# A nanobody against the helical surface of cingulin

The target, Streptococcus cingulin (possibly a single domain): MEIQKKIDRLDDDHIAFRKKVSEYEWDYQDMRREAKNVSEQMSEWILSFCRNSPDTVPSYELRQIEENREIFERKIQRYEERLNKTYHEENRIYNKKLEELEKEKKNS

The starting nanobody: QVQLQESGGGLVQAGGSLRLSCAVSGIIVEKGALYWYRQAPGKQRELVAIILPFDLIFYADSAKGRFTISRDNTKNTVYLQMDNLKPEDTAVYYCNARRRRDSYWGQGTQVTVSS

The two are predicted to dock like this:
Amino acid sequence: MEIQKKIDRLDDDHIAFRKKVSEYEWDYQDMRREAKNVSEQMSEWILSFCRNSPDTVPSYELRQIEENREIFERKIQRYEERLNKTYHEENRIYNKKLEELEKEKKNS
Amino acid sequence: QVQLQESGGGLVQAGGSLRLSCAVSGIIVEKGALYWYRQAPGKQRELVAIILPFDLIFYADSAKGRFTISRDNTKNTVYLQMDNLKPEDTAVYYCNARRRRDSYWGQGTQVTVSS
């Protein structure tokens, strides 16, 4: 019974971990969506001046918005990579600990 | 529950400065999109500034060079530093947070700039 309580705790902790990973994944997708929406709105606002003055294109300002969006995207990708590595390592550790506890349960 | 509370408004002479604060509970400001809007009497609400995660920042033309948006992640608070204030900056200033397609608003803080 004591070993089964350890297994139950290990499972509960793993479920909580997986929920946290899902929350981070959702947050990163939400961050990506919002940055795209804001960047598009700022670009459209700038372009509205061009419709009233068709001989000028504010390429510098449009380029700055896109460069900032690209920097933001790269930062999200780095955080997603770190999260993915953490997820796989925790799964490996969980499986190893579970195997060890199941062996203890058999030997008792 | 998500709550936003603006503070720091008041009456100030033209050319002066104010710092607005937006204290946030229920969401982590570091992960969200935080906006400052303002609304003068009889006018439509207008964007002032945006801060996104990783300090991606945008300003409306009316705010560029005079206003600075920032956040303090340890206090879960967003700021708007307003310098060289003009009478046309007179408005109620609103903090808005967006996260996971939800939008949350504060009650606003009045800024009045006298000539």

The site lay on the target's helices. The binder's CDR2 loop covered a largely hydrophobic stretch including target Met31, Val38, Met42 and Phe72, while CDR3 faced target Glu23, Asp27 and Asp30. Both chains are numbered sequentially, without an antibody numbering scheme.

All structures and binding effects described here were predicted, and none was measured. Each step mutated the best binder so far, called the parent sequence, and was compared with it.

## CDR3 and the middle of CDR2

The first step, Arg100Gly, ranked far worse than the parent sequence. This CDR3 arginine had formed salt bridges with target Glu23 and Asp27, lain against Trp26, and hydrogen-bonded to the Glu23 backbone, while its own backbone bonded to Asp30. With glycine, the binder could not be placed reliably. Losing a long, positive side chain beside an acidic patch was the likely cause.

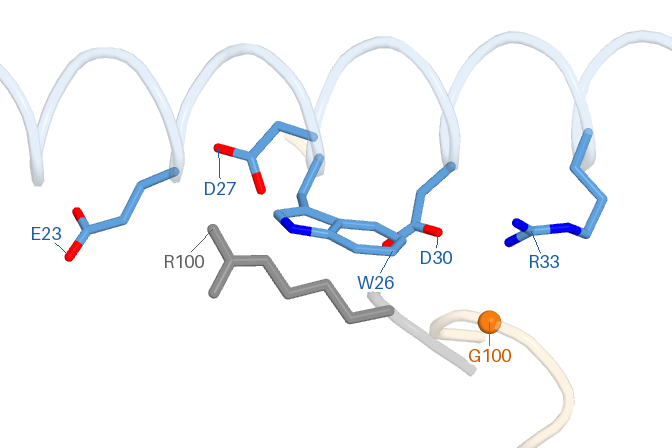
Arg100Gly beside target Glu23, Trp26, Asp27 and Asp30, with the old side chain gray, the new residue orange and target residues blue. These views use one predicted model apiece and draw its polar contacts as dashes; the text follows the consensus of the predictions, so the two can differ.

With Leu52Phe + Arg101Gln, computed binding fell steeply. Binder Leu52 had rested on target Glu34, Ala35 and Val38, and Arg101 had sat against the like-charged target Arg33. The variant had no dependable placement. Phenylalanine may have crowded the helix, outweighing any relief of charge repulsion, but neither mutation was tested alone.

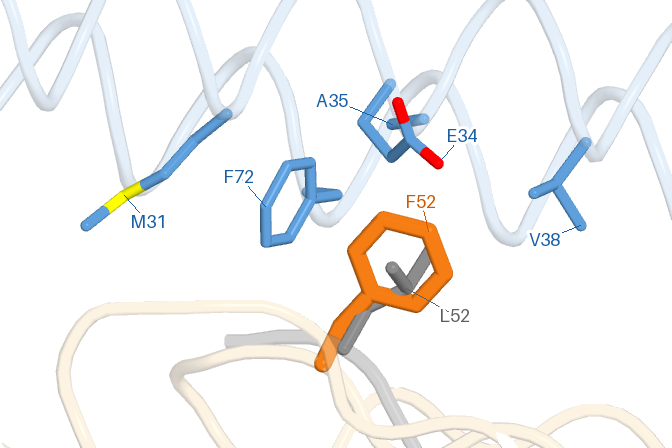
Leu52Phe near target Glu34, Ala35 and Val38.

Leu56Pro underperformed badly in silico. The CDR2 leucine had touched target Asn68 and Phe72, and without it the model of the complex became uncertain. Proline is shorter and restricts the backbone, so it may have both removed packing and bent the loop.

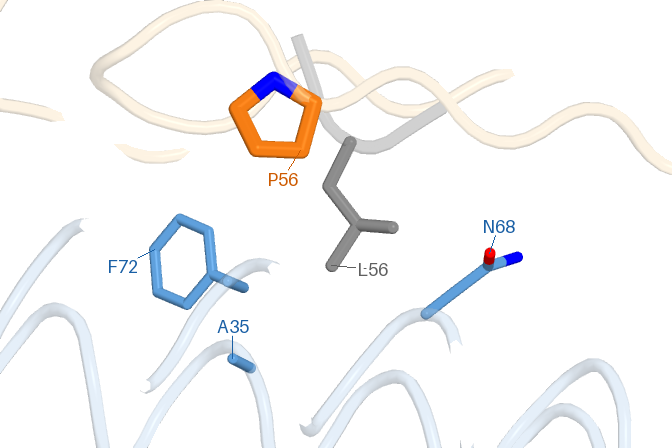
Leu56Pro near target Ala35, Asn68 and Phe72.

Phe54Thr also ranked far worse. The binder's ring had nestled among target Met31, Phe72, Lys75, Ile76 and Tyr79. No clear binding arrangement emerged with threonine, which was probably too small and polar for this greasy pocket.

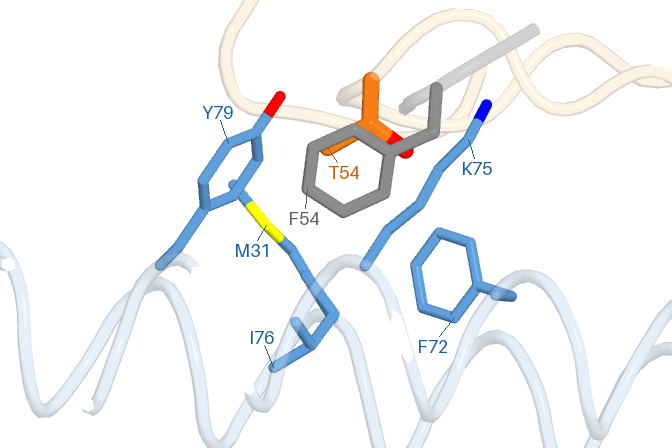
Phe54Thr among target Met31, Phe72, Lys75, Ile76 and Tyr79.

## The surface around target Val38

Computed binding went down with Phe58Met. In CDR2, Phe58 had covered target Val38 and Met42, whereas methionine reached only Val38. Binder Leu52 gained target Phe72 but lost Glu34, binder Lys31 lost target Tyr24, and Arg100 lost its bond to the target Glu23 backbone. A flexible chain seemed an incomplete substitute for the flat ring.

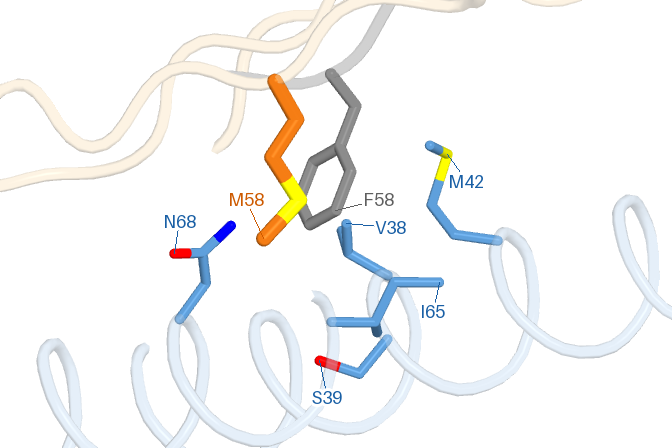
Phe58Met near target Val38, Ser39, Met42 and Ile65.

Ile50Phe ranked far below the parent sequence. This CDR2 isoleucine had also leaned on target Val38, and the phenylalanine variant could not be docked with confidence. Both side chains are hydrophobic, which suggested a problem of size or shape.

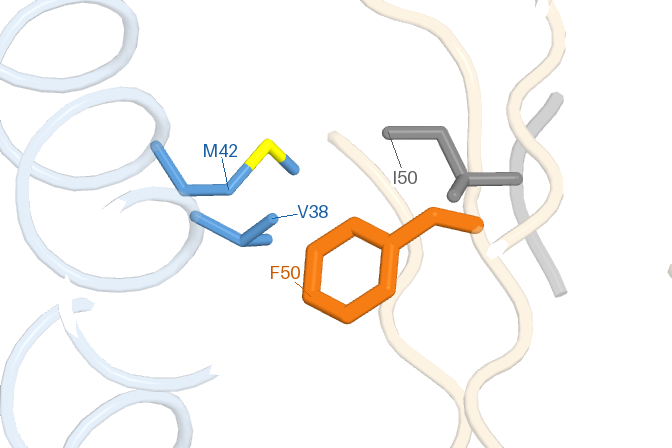
Ile50Phe near target Val38 and Met42.

## Target Asp27 and the CDR2 rings

Arg99Tyr left computed binding about level, and the parent sequence was kept. The CDR3 salt bridge to target Asp27 gave way to a hydrogen bond and packing with that same residue, while binder Arg100 lost its bond to the target Glu23 backbone. A neutral polar partner was apparently enough at position 99.

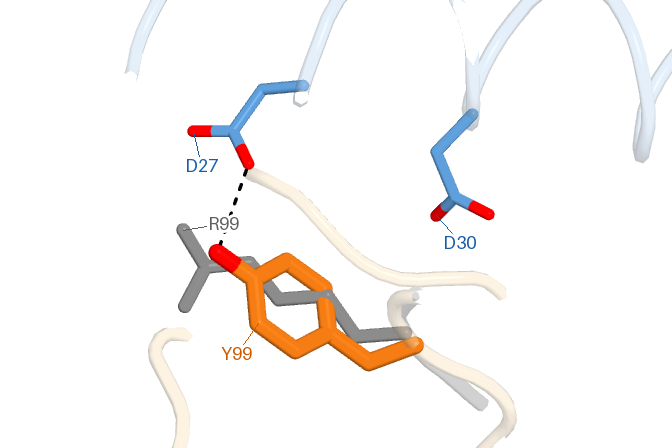
Arg99Tyr near target Asp27 and Asp30.

Phe58Gly underperformed by a wide margin in silico. Glycine had no side chain to cover target Val38 and Met42, and the binder's position became uncertain. The lost hydrophobic cover, perhaps with added backbone flexibility, offered a plausible explanation.

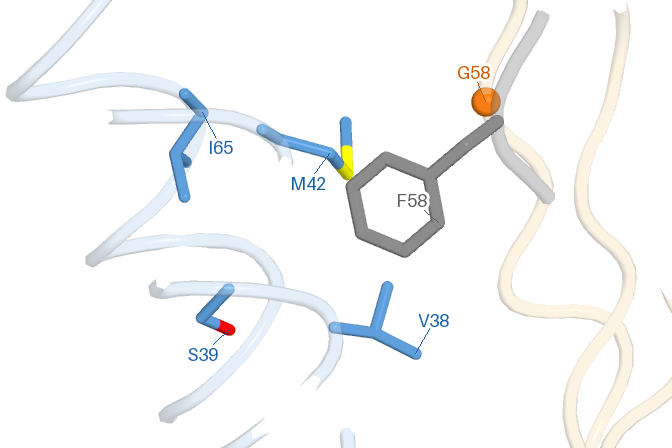
Phe58Gly near target Val38, Ser39, Met42 and Ile65.

Phe54Tyr sent computed binding sharply down. It added only a hydroxyl to the ring lying between target Met31, Phe72, Ile76 and their neighbours, yet no reliable complex was predicted. The pocket may have lacked either room or a hydrogen-bond partner for that group.

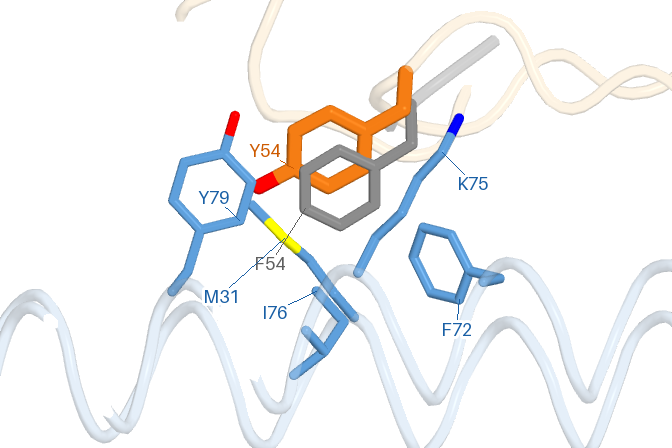
Phe54Tyr among target Met31, Phe72, Lys75, Ile76 and Tyr79.

Phe58Leu ranked far worse. Leucine kept hydrophobic character opposite target Val38 and Met42, but the binder's placement was again doubtful. Its short, branched shape presumably covered this surface less well than phenylalanine or the longer methionine.

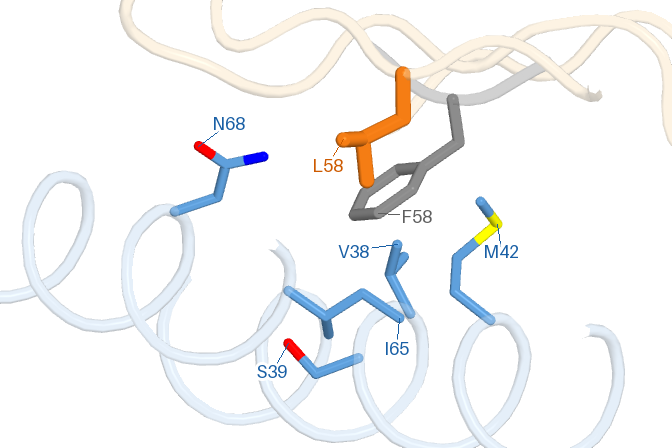
Phe58Leu near target Val38, Ser39, Met42 and Ile65.

For Phe54Ser, computed binding dropped heavily. The ring's contacts around target Phe72 and Tyr79 were replaced by no trustworthy arrangement. Like threonine, serine probably left the pocket unfilled and presented a hydroxyl to nonpolar atoms.

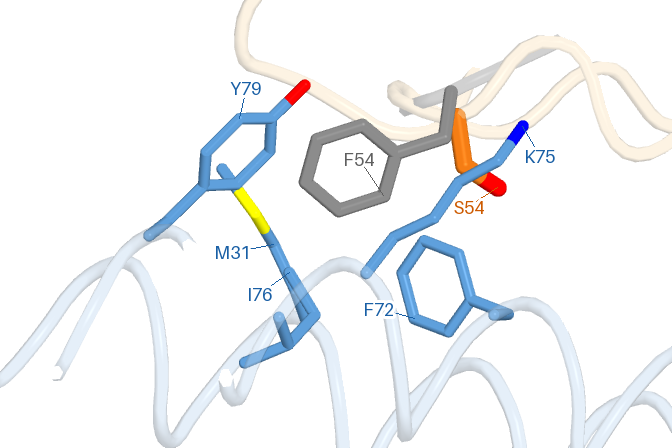
Phe54Ser among target Met31, Phe72, Lys75, Ile76 and Tyr79.

Phe54Ile + Phe58Lys strongly underperformed the parent sequence in silico. The pair removed the rings from both the target's Phe72 pocket and its Val38 and Met42 surface, bringing a charge to the latter. The predicted complex was unreliable, and the blame could not be divided.

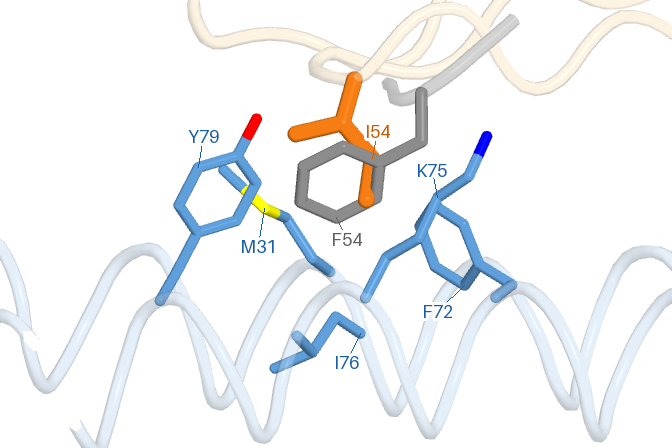
Phe54Ile among target Met31, Phe72, Lys75, Ile76 and Tyr79.

## Around target Met31 and along the helix

Pro53Ala ranked better and became the parent sequence. The CDR2 proline had touched target Met31 and Phe72. Alanine initially kept only Met31, and binder framework residue Asp61 lost contact with target Trp45. These losses did not explain the gain, though removing proline's constraint may have let the loop settle more comfortably.

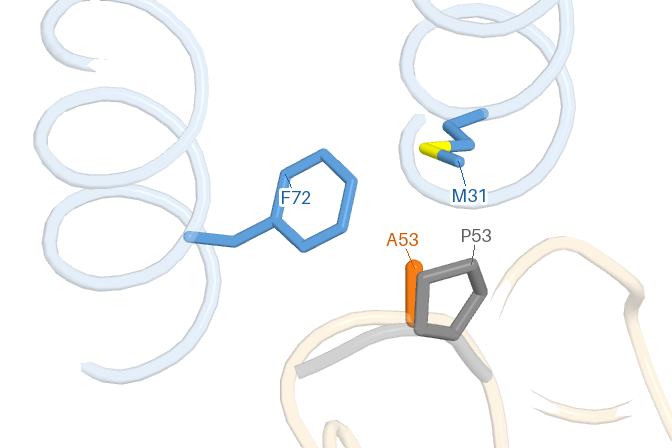
Pro53Ala near target Met31 and Phe72.

Phe58Trp + Arg99Ile ranked far worse than this new parent sequence, in which Phe58 reached target Val38, Ser39, Met42 and Ile65, and Arg99 still paired with Asp27. The variant could not be positioned with confidence. Tryptophan may have been too bulky, or isoleucine a poor neighbour for the aspartate.

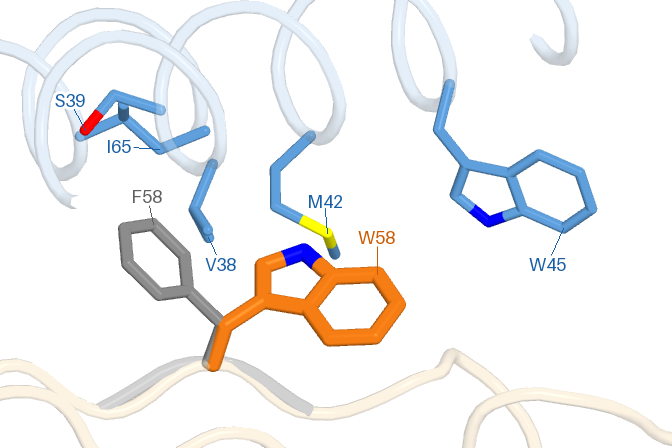
Phe58Trp, with the variant laid onto the earlier design's pose, near target Val38, Ser39, Met42, Trp45 and Ile65.

Computed binding went up with Ile28Pro + Lys31Ile, and both CDR1 mutations were carried forward. Binder position 28 made no lasting target contact before or after. Lys31 had formed a salt bridge with target Asp27 and touched Met31, whereas isoleucine packed against both. Better nonpolar packing or a proline-stiffened loop might have helped, but neither mutation could be credited alone.

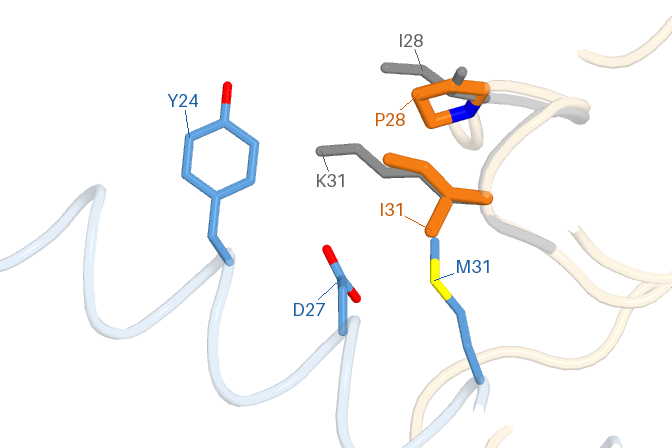
Lys31Ile and Ile28Pro, with target Tyr24, Asp27 and Met31.

Glu30Phe + Phe58Leu underperformed the updated parent sequence severely in silico. Binder position 30, in CDR1, only grazed target Met31 with either side chain. Leu58 held target Val38 and Met42 but lost Ser39 and Ile65, and binder Leu56 lost target Ala35 and Asn68. Given its earlier result alone, Phe58Leu was the likelier cause.

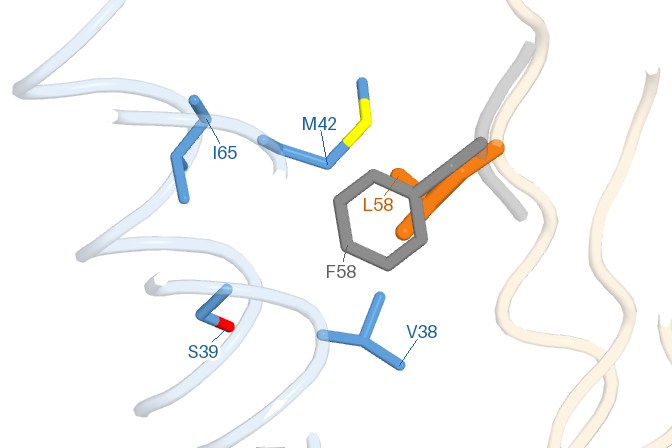
Phe58Leu near target Val38, Ser39, Met42 and Ile65.

Ala53Met + Arg101Leu ranked about the same as the parent sequence and was not adopted. Binder Ala53 by then touched target Met31 and Phe72, and methionine added Tyr28 and Tyr79. Arg101 had only brushed target Asp30 and Arg33, and leucine made no persistent contact. Binder Leu52 gained target Met31 but lost Val38, binder Ile31 lost target Met31, and the Arg100 backbone gained a hydrogen bond to target Arg33. Gains and losses may have cancelled.

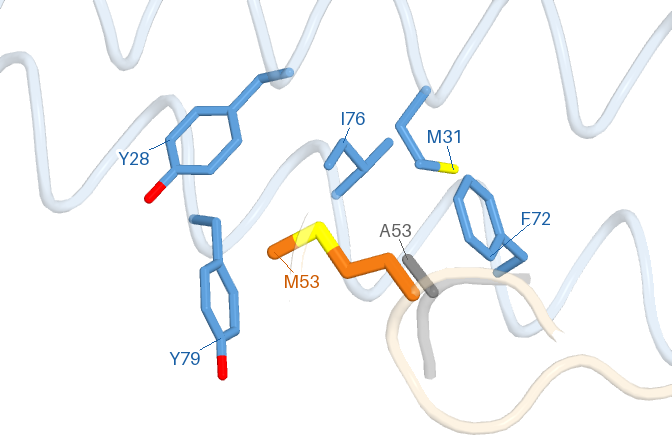
Ala53Met near target Tyr28, Met31, Phe72 and Tyr79.

Ala33Met + Arg99Glu lowered computed binding greatly. Binder Ala33, in CDR1, had sat against target Glu34, and Arg99 had paired with target Asp27. No convincing complex remained. Methionine may have crowded the helix, and glutamate would be expected to repel the aspartate, but the effects were not separated.

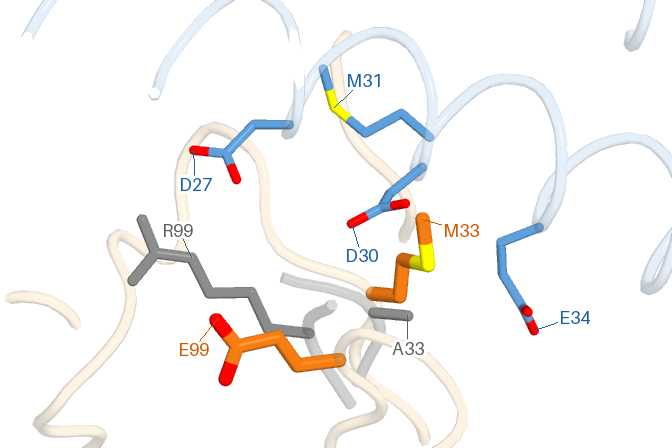
Ala33Met + Arg99Glu near target Asp27, Asp30, Met31 and Glu34.

## What the site favored

The best design carried Ile28Pro + Lys31Ile + Pro53Ala. It ranked far better than the start, and its interface was predicted with confidence.

Its sequence: QVQLQESGGGLVQAGGSLRLSCAVSGIPVEIGALYWYRQAPGKQRELVAIILAFDLIFYADSAKGRFTISRDNTKNTVYLQMDNLKPEDTAVYYCNARRRRDSYWGQGTQVTVSS

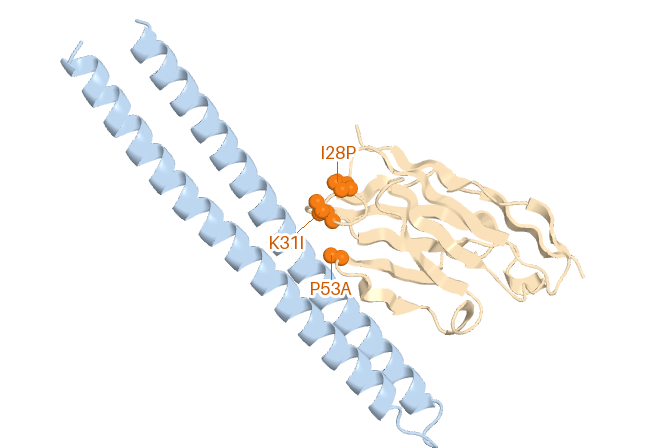
The whole final complex, with the target pale blue, the binder pale orange and the side chains that differ from the start as orange spheres.

The predictions favored a closely fitted hydrophobic CDR2. Binder Phe54 filled the pocket of target Phe72, Lys75, Ile76 and Tyr79, while binder Phe58 covered target Val38, Ser39, Met42 and Ile65. Every variant replacing either ring ranked worse, even with tyrosine at 54 or leucine at 58. Aliphatic binder residues Ile50, Leu52 and Leu56 completed this surface, and alanine was preferred to proline at 53.

At the acidic end of the site, the predictions favored binder Arg100 against target Glu23 and Asp27, with arginine or tyrosine at 99. In CDR1 they favored Ile31 against target Asp27 and Met31, tested only together with Pro28. Binder Ala33 and the hydrogen-bonding Tyr35, which was never varied, met target Glu34.

The changes to avoid, according to these predictions, were stripping the Arg100 side chain, altering either CDR2 phenylalanine, and placing phenylalanine at 50 or proline at 56. Extra bulk at binder positions 33 or 52 and an acidic or purely hydrophobic residue at 99 were also suspect, although that evidence came only from paired mutations.